Editing a minibinder against a bacterial VOC family protein

The target is a VOC family protein from bacteria.

Target sequence: MGAKYAHTNLIARDWRRLATFYERVFGCTPASQERDLSGKWIEDATTIDGVHIRGIHLLLPGWGSSGPTLEIFQYSPQGPELSKEINRLGFGHIAFRVDDVEAVRRAVIANGGRDYGEQVTTRIPGEGAITFVYMADPEGNIIELQSWAAEESRGTTNRPPASSWGG

Starting binder: MSEKELARLFEEAKKKYGEEEGWYPGALVDKETGEAEEVSVTLDTFDMAAENIKDAPELALYLFDKDGKLLKEAV

Co-folded model of the target and the binder:
Amino acid sequence: MGAKYAHTNLIARDWRRLATFYERVFGCTPASQERDLSGKWIEDATTIDGVHIRGIHLLLPGWGSSGPTLEIFQYSPQGPELSKEINRLGFGHIAFRVDDVEAVRRAVIANGGRDYGEQVTTRIPGEGAITFVYMADPEGNIIELQSWAAEESRGTTNRPPASSWGG
Amino acid sequence: MSEKELARLFEEAKKKYGEEEGWYPGALVDKETGEAEEVSVTLDTFDMAAENIKDAPELALYLFDKDGKLLKEAV
Repeated sequence: MGAKYAHTNLIARDWRRLATFYERVFGCTPASQERDLSGKWIEDATTIDGVHIRGIHLLLPGWGSSGPTLEIFQYSPQGPELSKEINRLGFGHIAFRVDDVEAVRRAVIANGGRDYGEQVTTRIPGEGAITFVYMADPEGNIIELQSWAAEESRGTTNRPPASSWGG
Repeated sequence: MSEKELARLFEEAKKKYGEEEGWYPGALVDKETGEAEEVSVTLDTFDMAAENIKDAPELALYLFDKDGKLLKEAV
């Protein structure tokens, strides 16, 4: 019995603007035609009378054309807007591994997102050092930017990586 | 920011993103380190970003018209 992860969904106030953000900042690309869904079948599926759904699937970076997508939908009628606190129960955040957390942070902000928390670097034994920051996209959804540095293993030293000292 | 440095930021943003109607080349700059992130955004996105950088005093945001003239700025 197999499962393959298909997508994570975001519900947007403005699906085009939100999709553009993920395309520009993270290199996501359209994975579908624009959705324009209405009719009994979708009303039955969503349990919303008169529902109309617009949006798109975006391919997530790093997985090729058969990878999972970020599905961005805009509903009419729109549901209630809930608090997007990082510890709110439910789906929390999505994360992107990036080469340069600070550079991508600036791209997030320049494209209408914002800081949520502070950037942190910490060592996780057996896994290496992680640098990460929680950000918010233009609609307040929490995203995590992260990068990893491998632990030093040859020579068996506990010294910090030389790159932090020698440039 | 000097006129020479602004011109450089414009050229890099234009090279990276090209031209597209309704989209403007720009750059977000860390004033403390001098590092820059070239961008291409709409006027609405600029306004949102400008509001958001009020919480990040080290950042400045510049937006250029298609000819490289400084169109908007948030410092």

Every structure here, and every gain, loss or lack of change, is a computed estimate rather than a measurement.

The starting binder is the first template, the best design so far against which an edit is judged. Its Glu20, in a loop, forms a salt bridge with target Arg24. What does E20N do?

Result: The edit is predicted to be tolerated, with little change, and the template stays. Asn20 has no steady contact with the target, which suggests that the salt bridge contributes little.

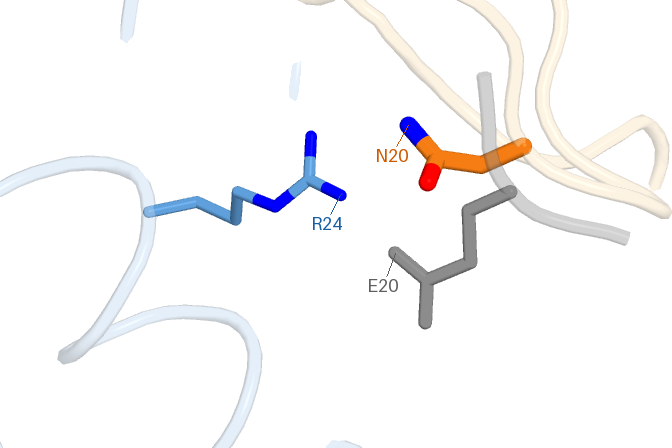
E20N beside target Arg24, with the old side chain gray, the new one orange and target residues blue. In every panel, a dashed line is a polar contact in that particular model; some don't hold up in repeat predictions, and the text doesn't count them.

Binder Glu37, on the second strand, lies against target Arg106 and Ala107. How does E37K fare?

Result: The predicted effect is negative, and the edit is dropped. The model cannot place this design with confidence. A likely cause is that lysine brings a positive charge next to the target's arginine.

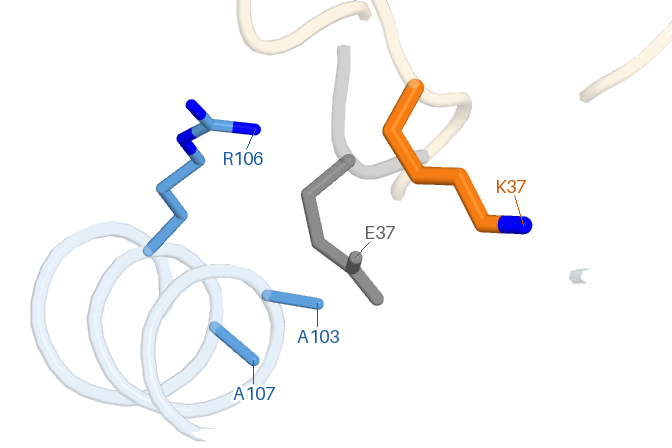
E37K with target Ala103, Arg106 and Ala107.

On the third strand, binder Leu59 rests on target Ile109. What follows from L59Q?

Result: This design is predicted to bind far more weakly and is set aside. No reliable pose emerges. Glutamine's polar amide is probably a poor partner for the target's hydrophobic isoleucine.

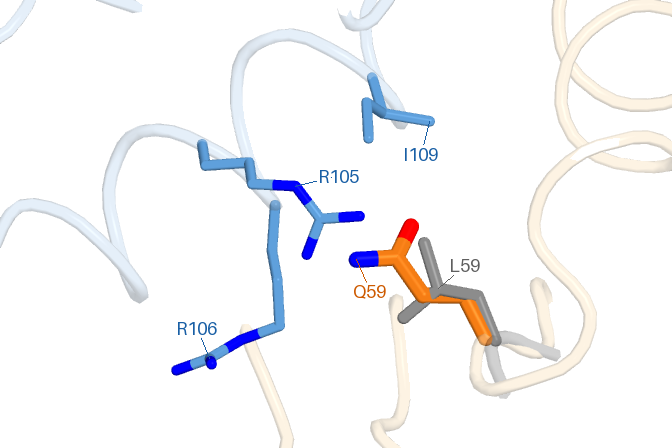
L59Q, laid onto the template's pose, with target Arg105, Arg106 and Ile109.

Binder Ala49, in the second helix, touches target Ala110. What happens with A49S?

Result: The predicted effect is positive, and this design becomes the template. Ser49 keeps that contact and hydrogen bonds to the backbone of target Ile109, Ala110 and Gly112. A target helix ends here, and helix ends expose backbone groups that a small hydroxyl can satisfy, which probably explains the gain. Elsewhere, binder Glu35 now packs against target Arg106, while binder Glu20 loses its salt bridge.

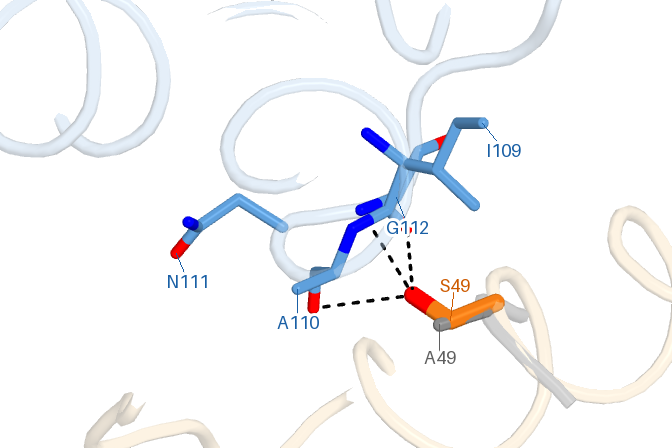
A49S with target Ile109, Ala110, Asn111 and Gly112.

Binder Ala36, on the second strand, only grazes target Arg106. What does A36F change?

Result: Predicted binding is about the same, so the template is unchanged. Phe36 makes no lasting contact with the target. The position seems poorly placed to put extra bulk to use.

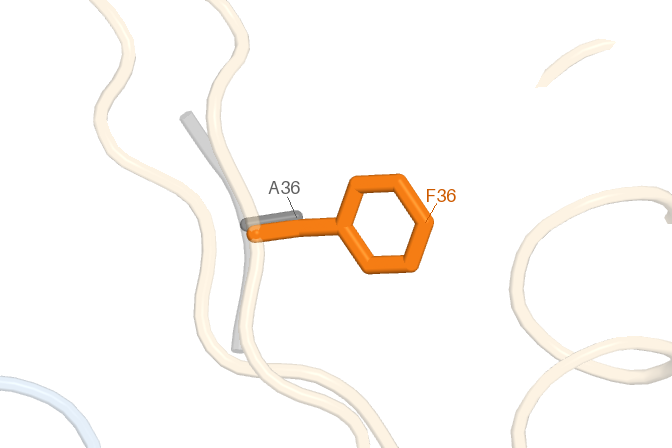
A36F, with no target residue near enough to be drawn.

Binder Ser49 touches target Ala110 and hydrogen bonds to the nearby backbone. How does S49T compare?

Result: The design is predicted to bind more weakly, and serine stays. Thr49 keeps the same hydrogen bonds and packs against target Ile109 as well as Ala110, so the contacts do not explain the loss. Threonine's branched side chain may be less comfortable in the binder's helix.

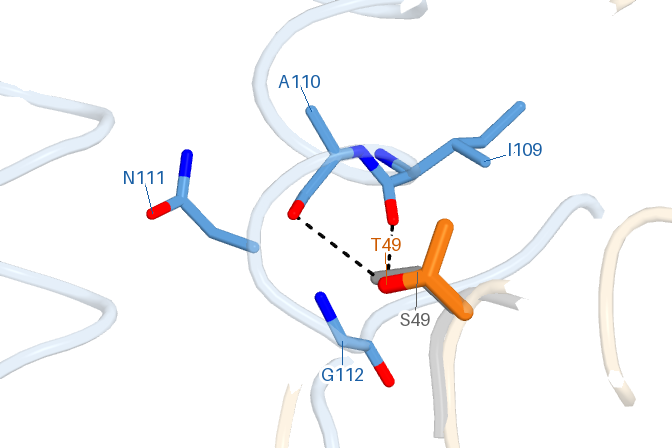
S49T with target Ile109, Ala110, Asn111 and Gly112.

Binder Glu58, in a loop, forms a salt bridge with target Arg105. What is the effect of E58Q?

Result: The edit is predicted to be damaging and is not kept. Gln58 hardly reaches the arginine. Binder Leu59 also loses target Ile109, although binder Val41 gains contact with target Asn111. Since glutamine is about the size of glutamate, the missing charge is the likely cause.

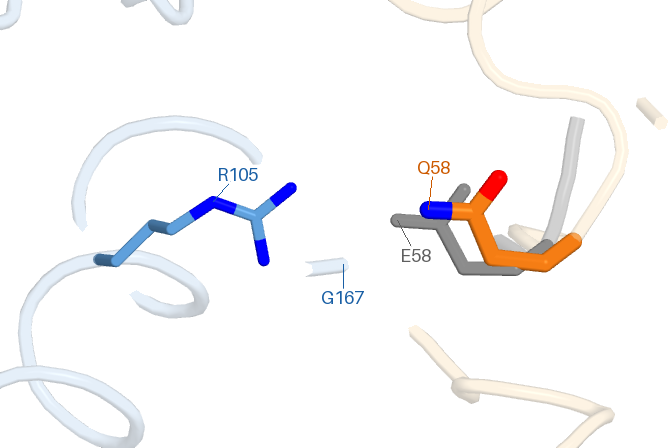
E58Q with target Arg105 and Gly167.

In the template carrying Ser49, binder Leu59 still sits on target Ile109. What does L59Q do in this setting?

Result: Again the predicted effect is strongly negative, and the edit is discarded. The binder has no dependable placement. The hydrogen bonds from binder Ser49 apparently cannot make up for a weakened hydrophobic contact.

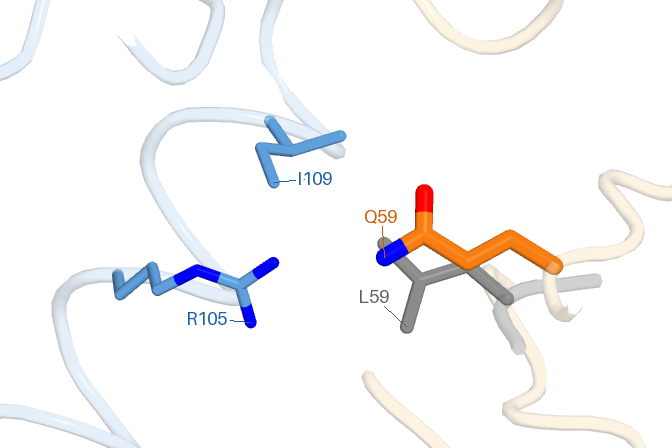
L59Q with target Arg105 and Ile109.

Binder Thr45, in the second helix, packs against target Asn111. How does T45F turn out?

Result: Much weaker binding is predicted, so threonine remains. The model settles on no convincing complex. A phenyl ring may be too large for this spot, and it offers the target's polar asparagine no conventional hydrogen bond.

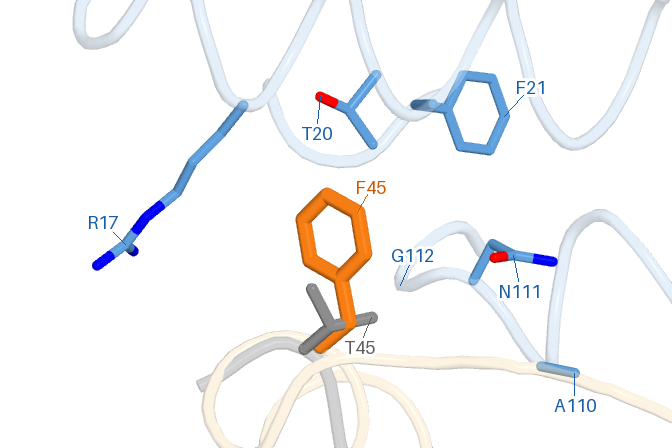
T45F with target Arg17, Thr20, Phe21, Ala110, Asn111 and Gly112.

Binder Glu37 lies along target Arg106 and Ala107. What comes of E37P?

Result: The edit is predicted to be severely damaging and is left behind. The pose becomes uncertain. Like lysine, proline removes the negative charge near the target's arginine. It also lacks a backbone NH and may distort the binder's strand, which could explain why it does worse than lysine.

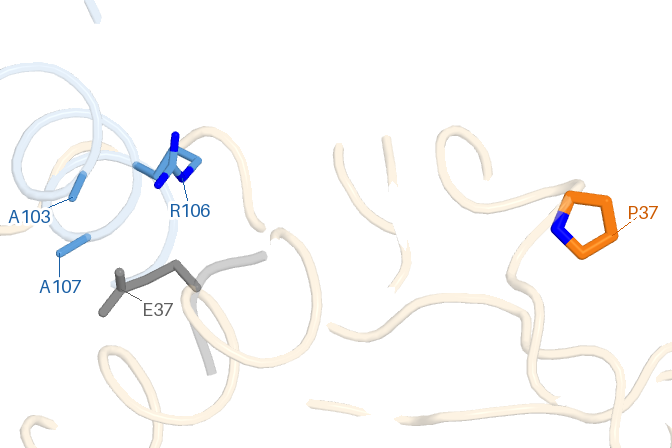
E37P, laid onto the template's pose, with target Ala103, Arg106 and Ala107.

On the first strand, binder Leu28 contacts target Arg106, Ile109 and Ala110. What does L28F do?

Result: The predicted effect is negative, and leucine is retained. Phe28 touches target Arg106, Ala107 and Ala110 but not Ile109. Binder Glu35 and Glu37 lose their packing on that target helix, and binder Glu58 comes close to the like-charged target Glu102. New contacts, from binder Ser40 to target Arg24 and binder Leu59 to target Arg106, seem not to compensate. The ring probably crowds its neighbors and shifts the fit.

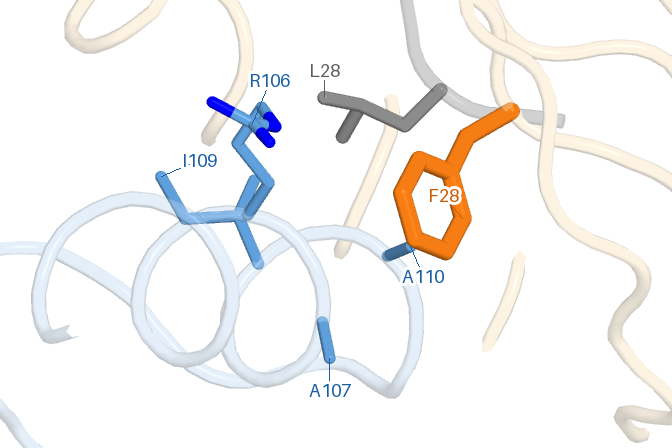
L28F with target Arg106, Ala107, Ile109 and Ala110.

Binder Leu59 packs against target Ile109. What happens with L59G?

Result: This design is predicted to bind much more weakly, and the template stands. No trustworthy pose is found. Glycine has no side chain to cover the isoleucine and may loosen the strand. As with glutamine, the loss points to a need for hydrophobic bulk.

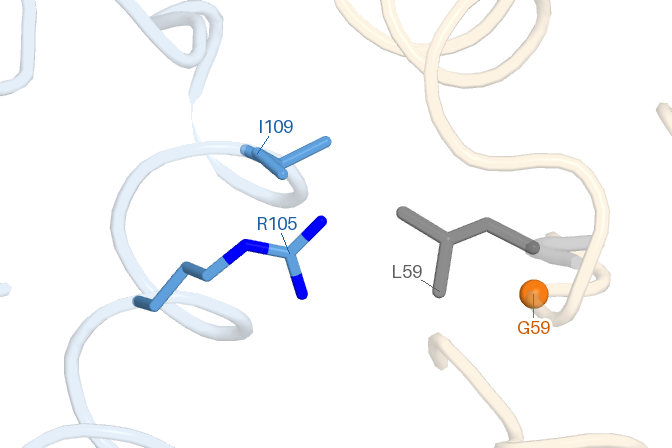
L59G with target Arg105 and Ile109.

Binder Leu28 spans target Arg106, Ile109 and Ala110. How does L28Q fare?

Result: The predicted effect is strongly negative, so the edit goes no further. The binder cannot be positioned with confidence. A polar amide probably suits this largely nonpolar patch poorly. Taken with the phenylalanine design, this suggests that both size and hydrophobicity matter here.

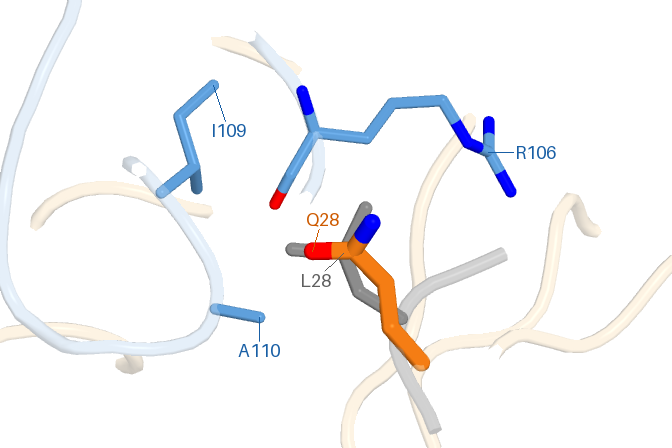
L28Q with target Arg106, Ile109 and Ala110.

Binder Leu59 has target Ile109 as its packing partner. What is the effect of L59F?

Result: The design is predicted to bind more tightly and becomes the template, now carrying A49S/L59F. Phe59 keeps target Ile109 and also reaches target Arg105 and Arg106. An aromatic ring can lie against arginine's aliphatic stem or flat charged end, so broader coverage is the likely benefit. Binder Ser49 stops packing on target Ala110 but keeps its hydrogen bonds.

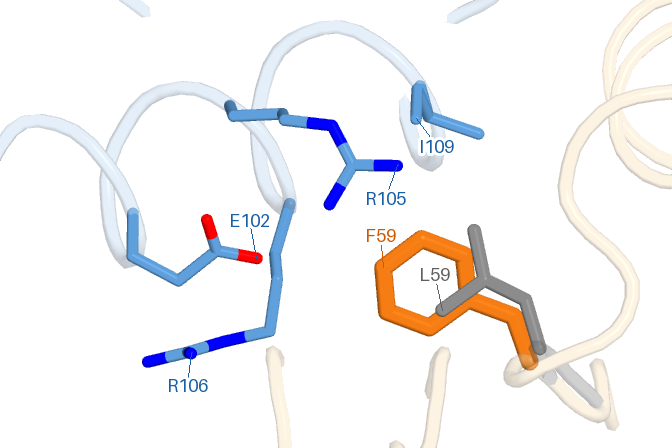
L59F with target Glu102, Arg105, Arg106 and Ile109.

Binder Val41, on the second strand, just brushes target Ala110 and Asn111. What follows from V41L?

Result: Weaker binding is predicted, and valine stays. Leu41 does pack against target Asn111, but binder Glu35 loses its packing on target Arg106, and binder Val39 loses target Ala110. The longer side chain may prop the strand away from the target.

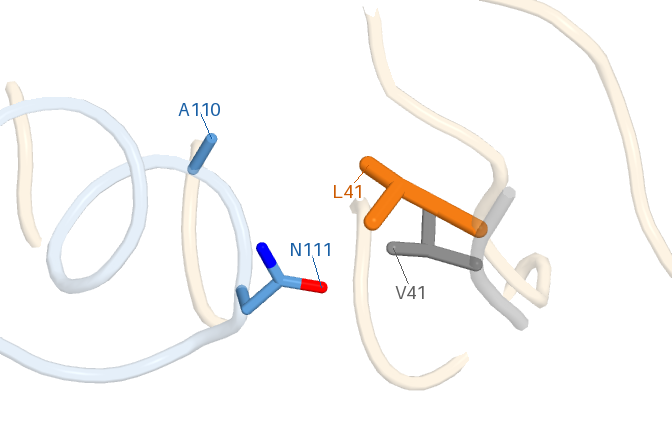
V41L with target Ala110 and Asn111.

Binder Trp23, in a loop, lies on target Thr20 and Arg24. What does W23R do?

Result: The edit is predicted to be advantageous and joins the template. Arg23 gives up that packing and sits near the like-charged target Arg24, so its own contacts do not explain the gain. Elsewhere, binder Glu20 regains its salt bridge with target Arg24, and binder Glu37 adds contact with target Ala110. Removing the bulky ring may let the binder settle better, though this is uncertain.

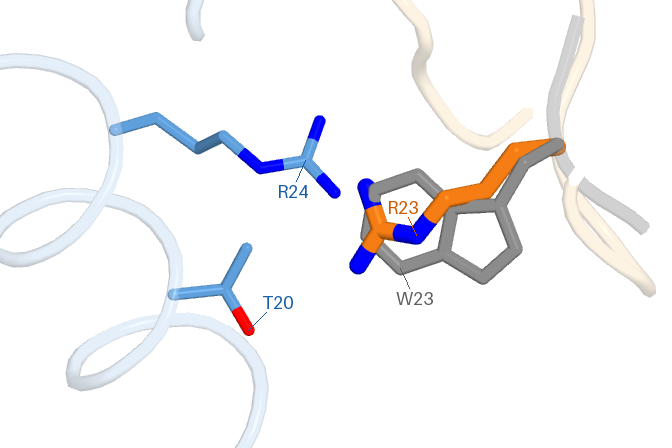
W23R with target Thr20 and Arg24.

Binder Ser40, on the second strand, hydrogen bonds through its backbone to target Arg24. How does S40R compare?

Result: The edit is predicted to be highly damaging and is not adopted. The model yields no reliable arrangement. Arginine has the same backbone groups, so its side chain is the likely problem, adding bulk and positive charge near target Arg24 and possibly binder Arg23.

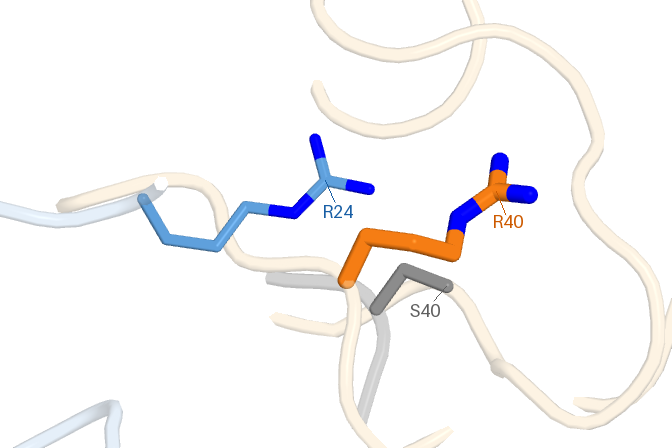
S40R with target Arg24.

The best design overall carries W23R/A49S/L59F. It has a confidently modelled interface and is predicted to bind far more tightly than the starting binder.

Final binder: MSEKELARLFEEAKKKYGEEEGRYPGALVDKETGEAEEVSVTLDTFDMSAENIKDAPEFALYLFDKDGKLLKEAV

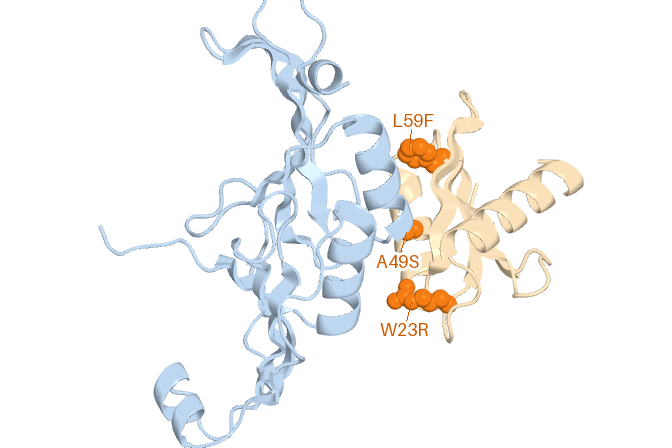
The final complex, with the target pale blue, the binder pale orange and the side chains that differ from the start as orange spheres.

The predictions favor a binder that covers the target helix from Arg105 to Asn111 with well-fitted nonpolar side chains. That means leucine at binder position 28 and phenylalanine at 59, both on target Ile109, with binder Val39 on target Ala110. They also favor acidic residues near that helix's arginines: binder Glu58 for target Arg105, and binder Glu37 beside target Arg106. Binder Glu35 forms a salt bridge with target Arg106 too, but was never varied.

At the end of the target helix, the predictions prefer serine at binder position 49, whose hydroxyl can reach the backbone. The untested binder Asn52 adds hydrogen bonds to the backbone of target Gly112 and Gly113. Around target Arg24, they favor keeping binder Ser40 and prefer arginine to tryptophan at binder position 23, for unclear reasons. Binder positions 20 and 36 appear forgiving, on one edit each.

In the binder, the predictions argue against glutamine at 28, 58 or 59, glycine at 59, lysine or proline at 37, and arginine at 40. They also disfavor the larger side chains tried at 28, 41, 45 and 49, even where these add a contact.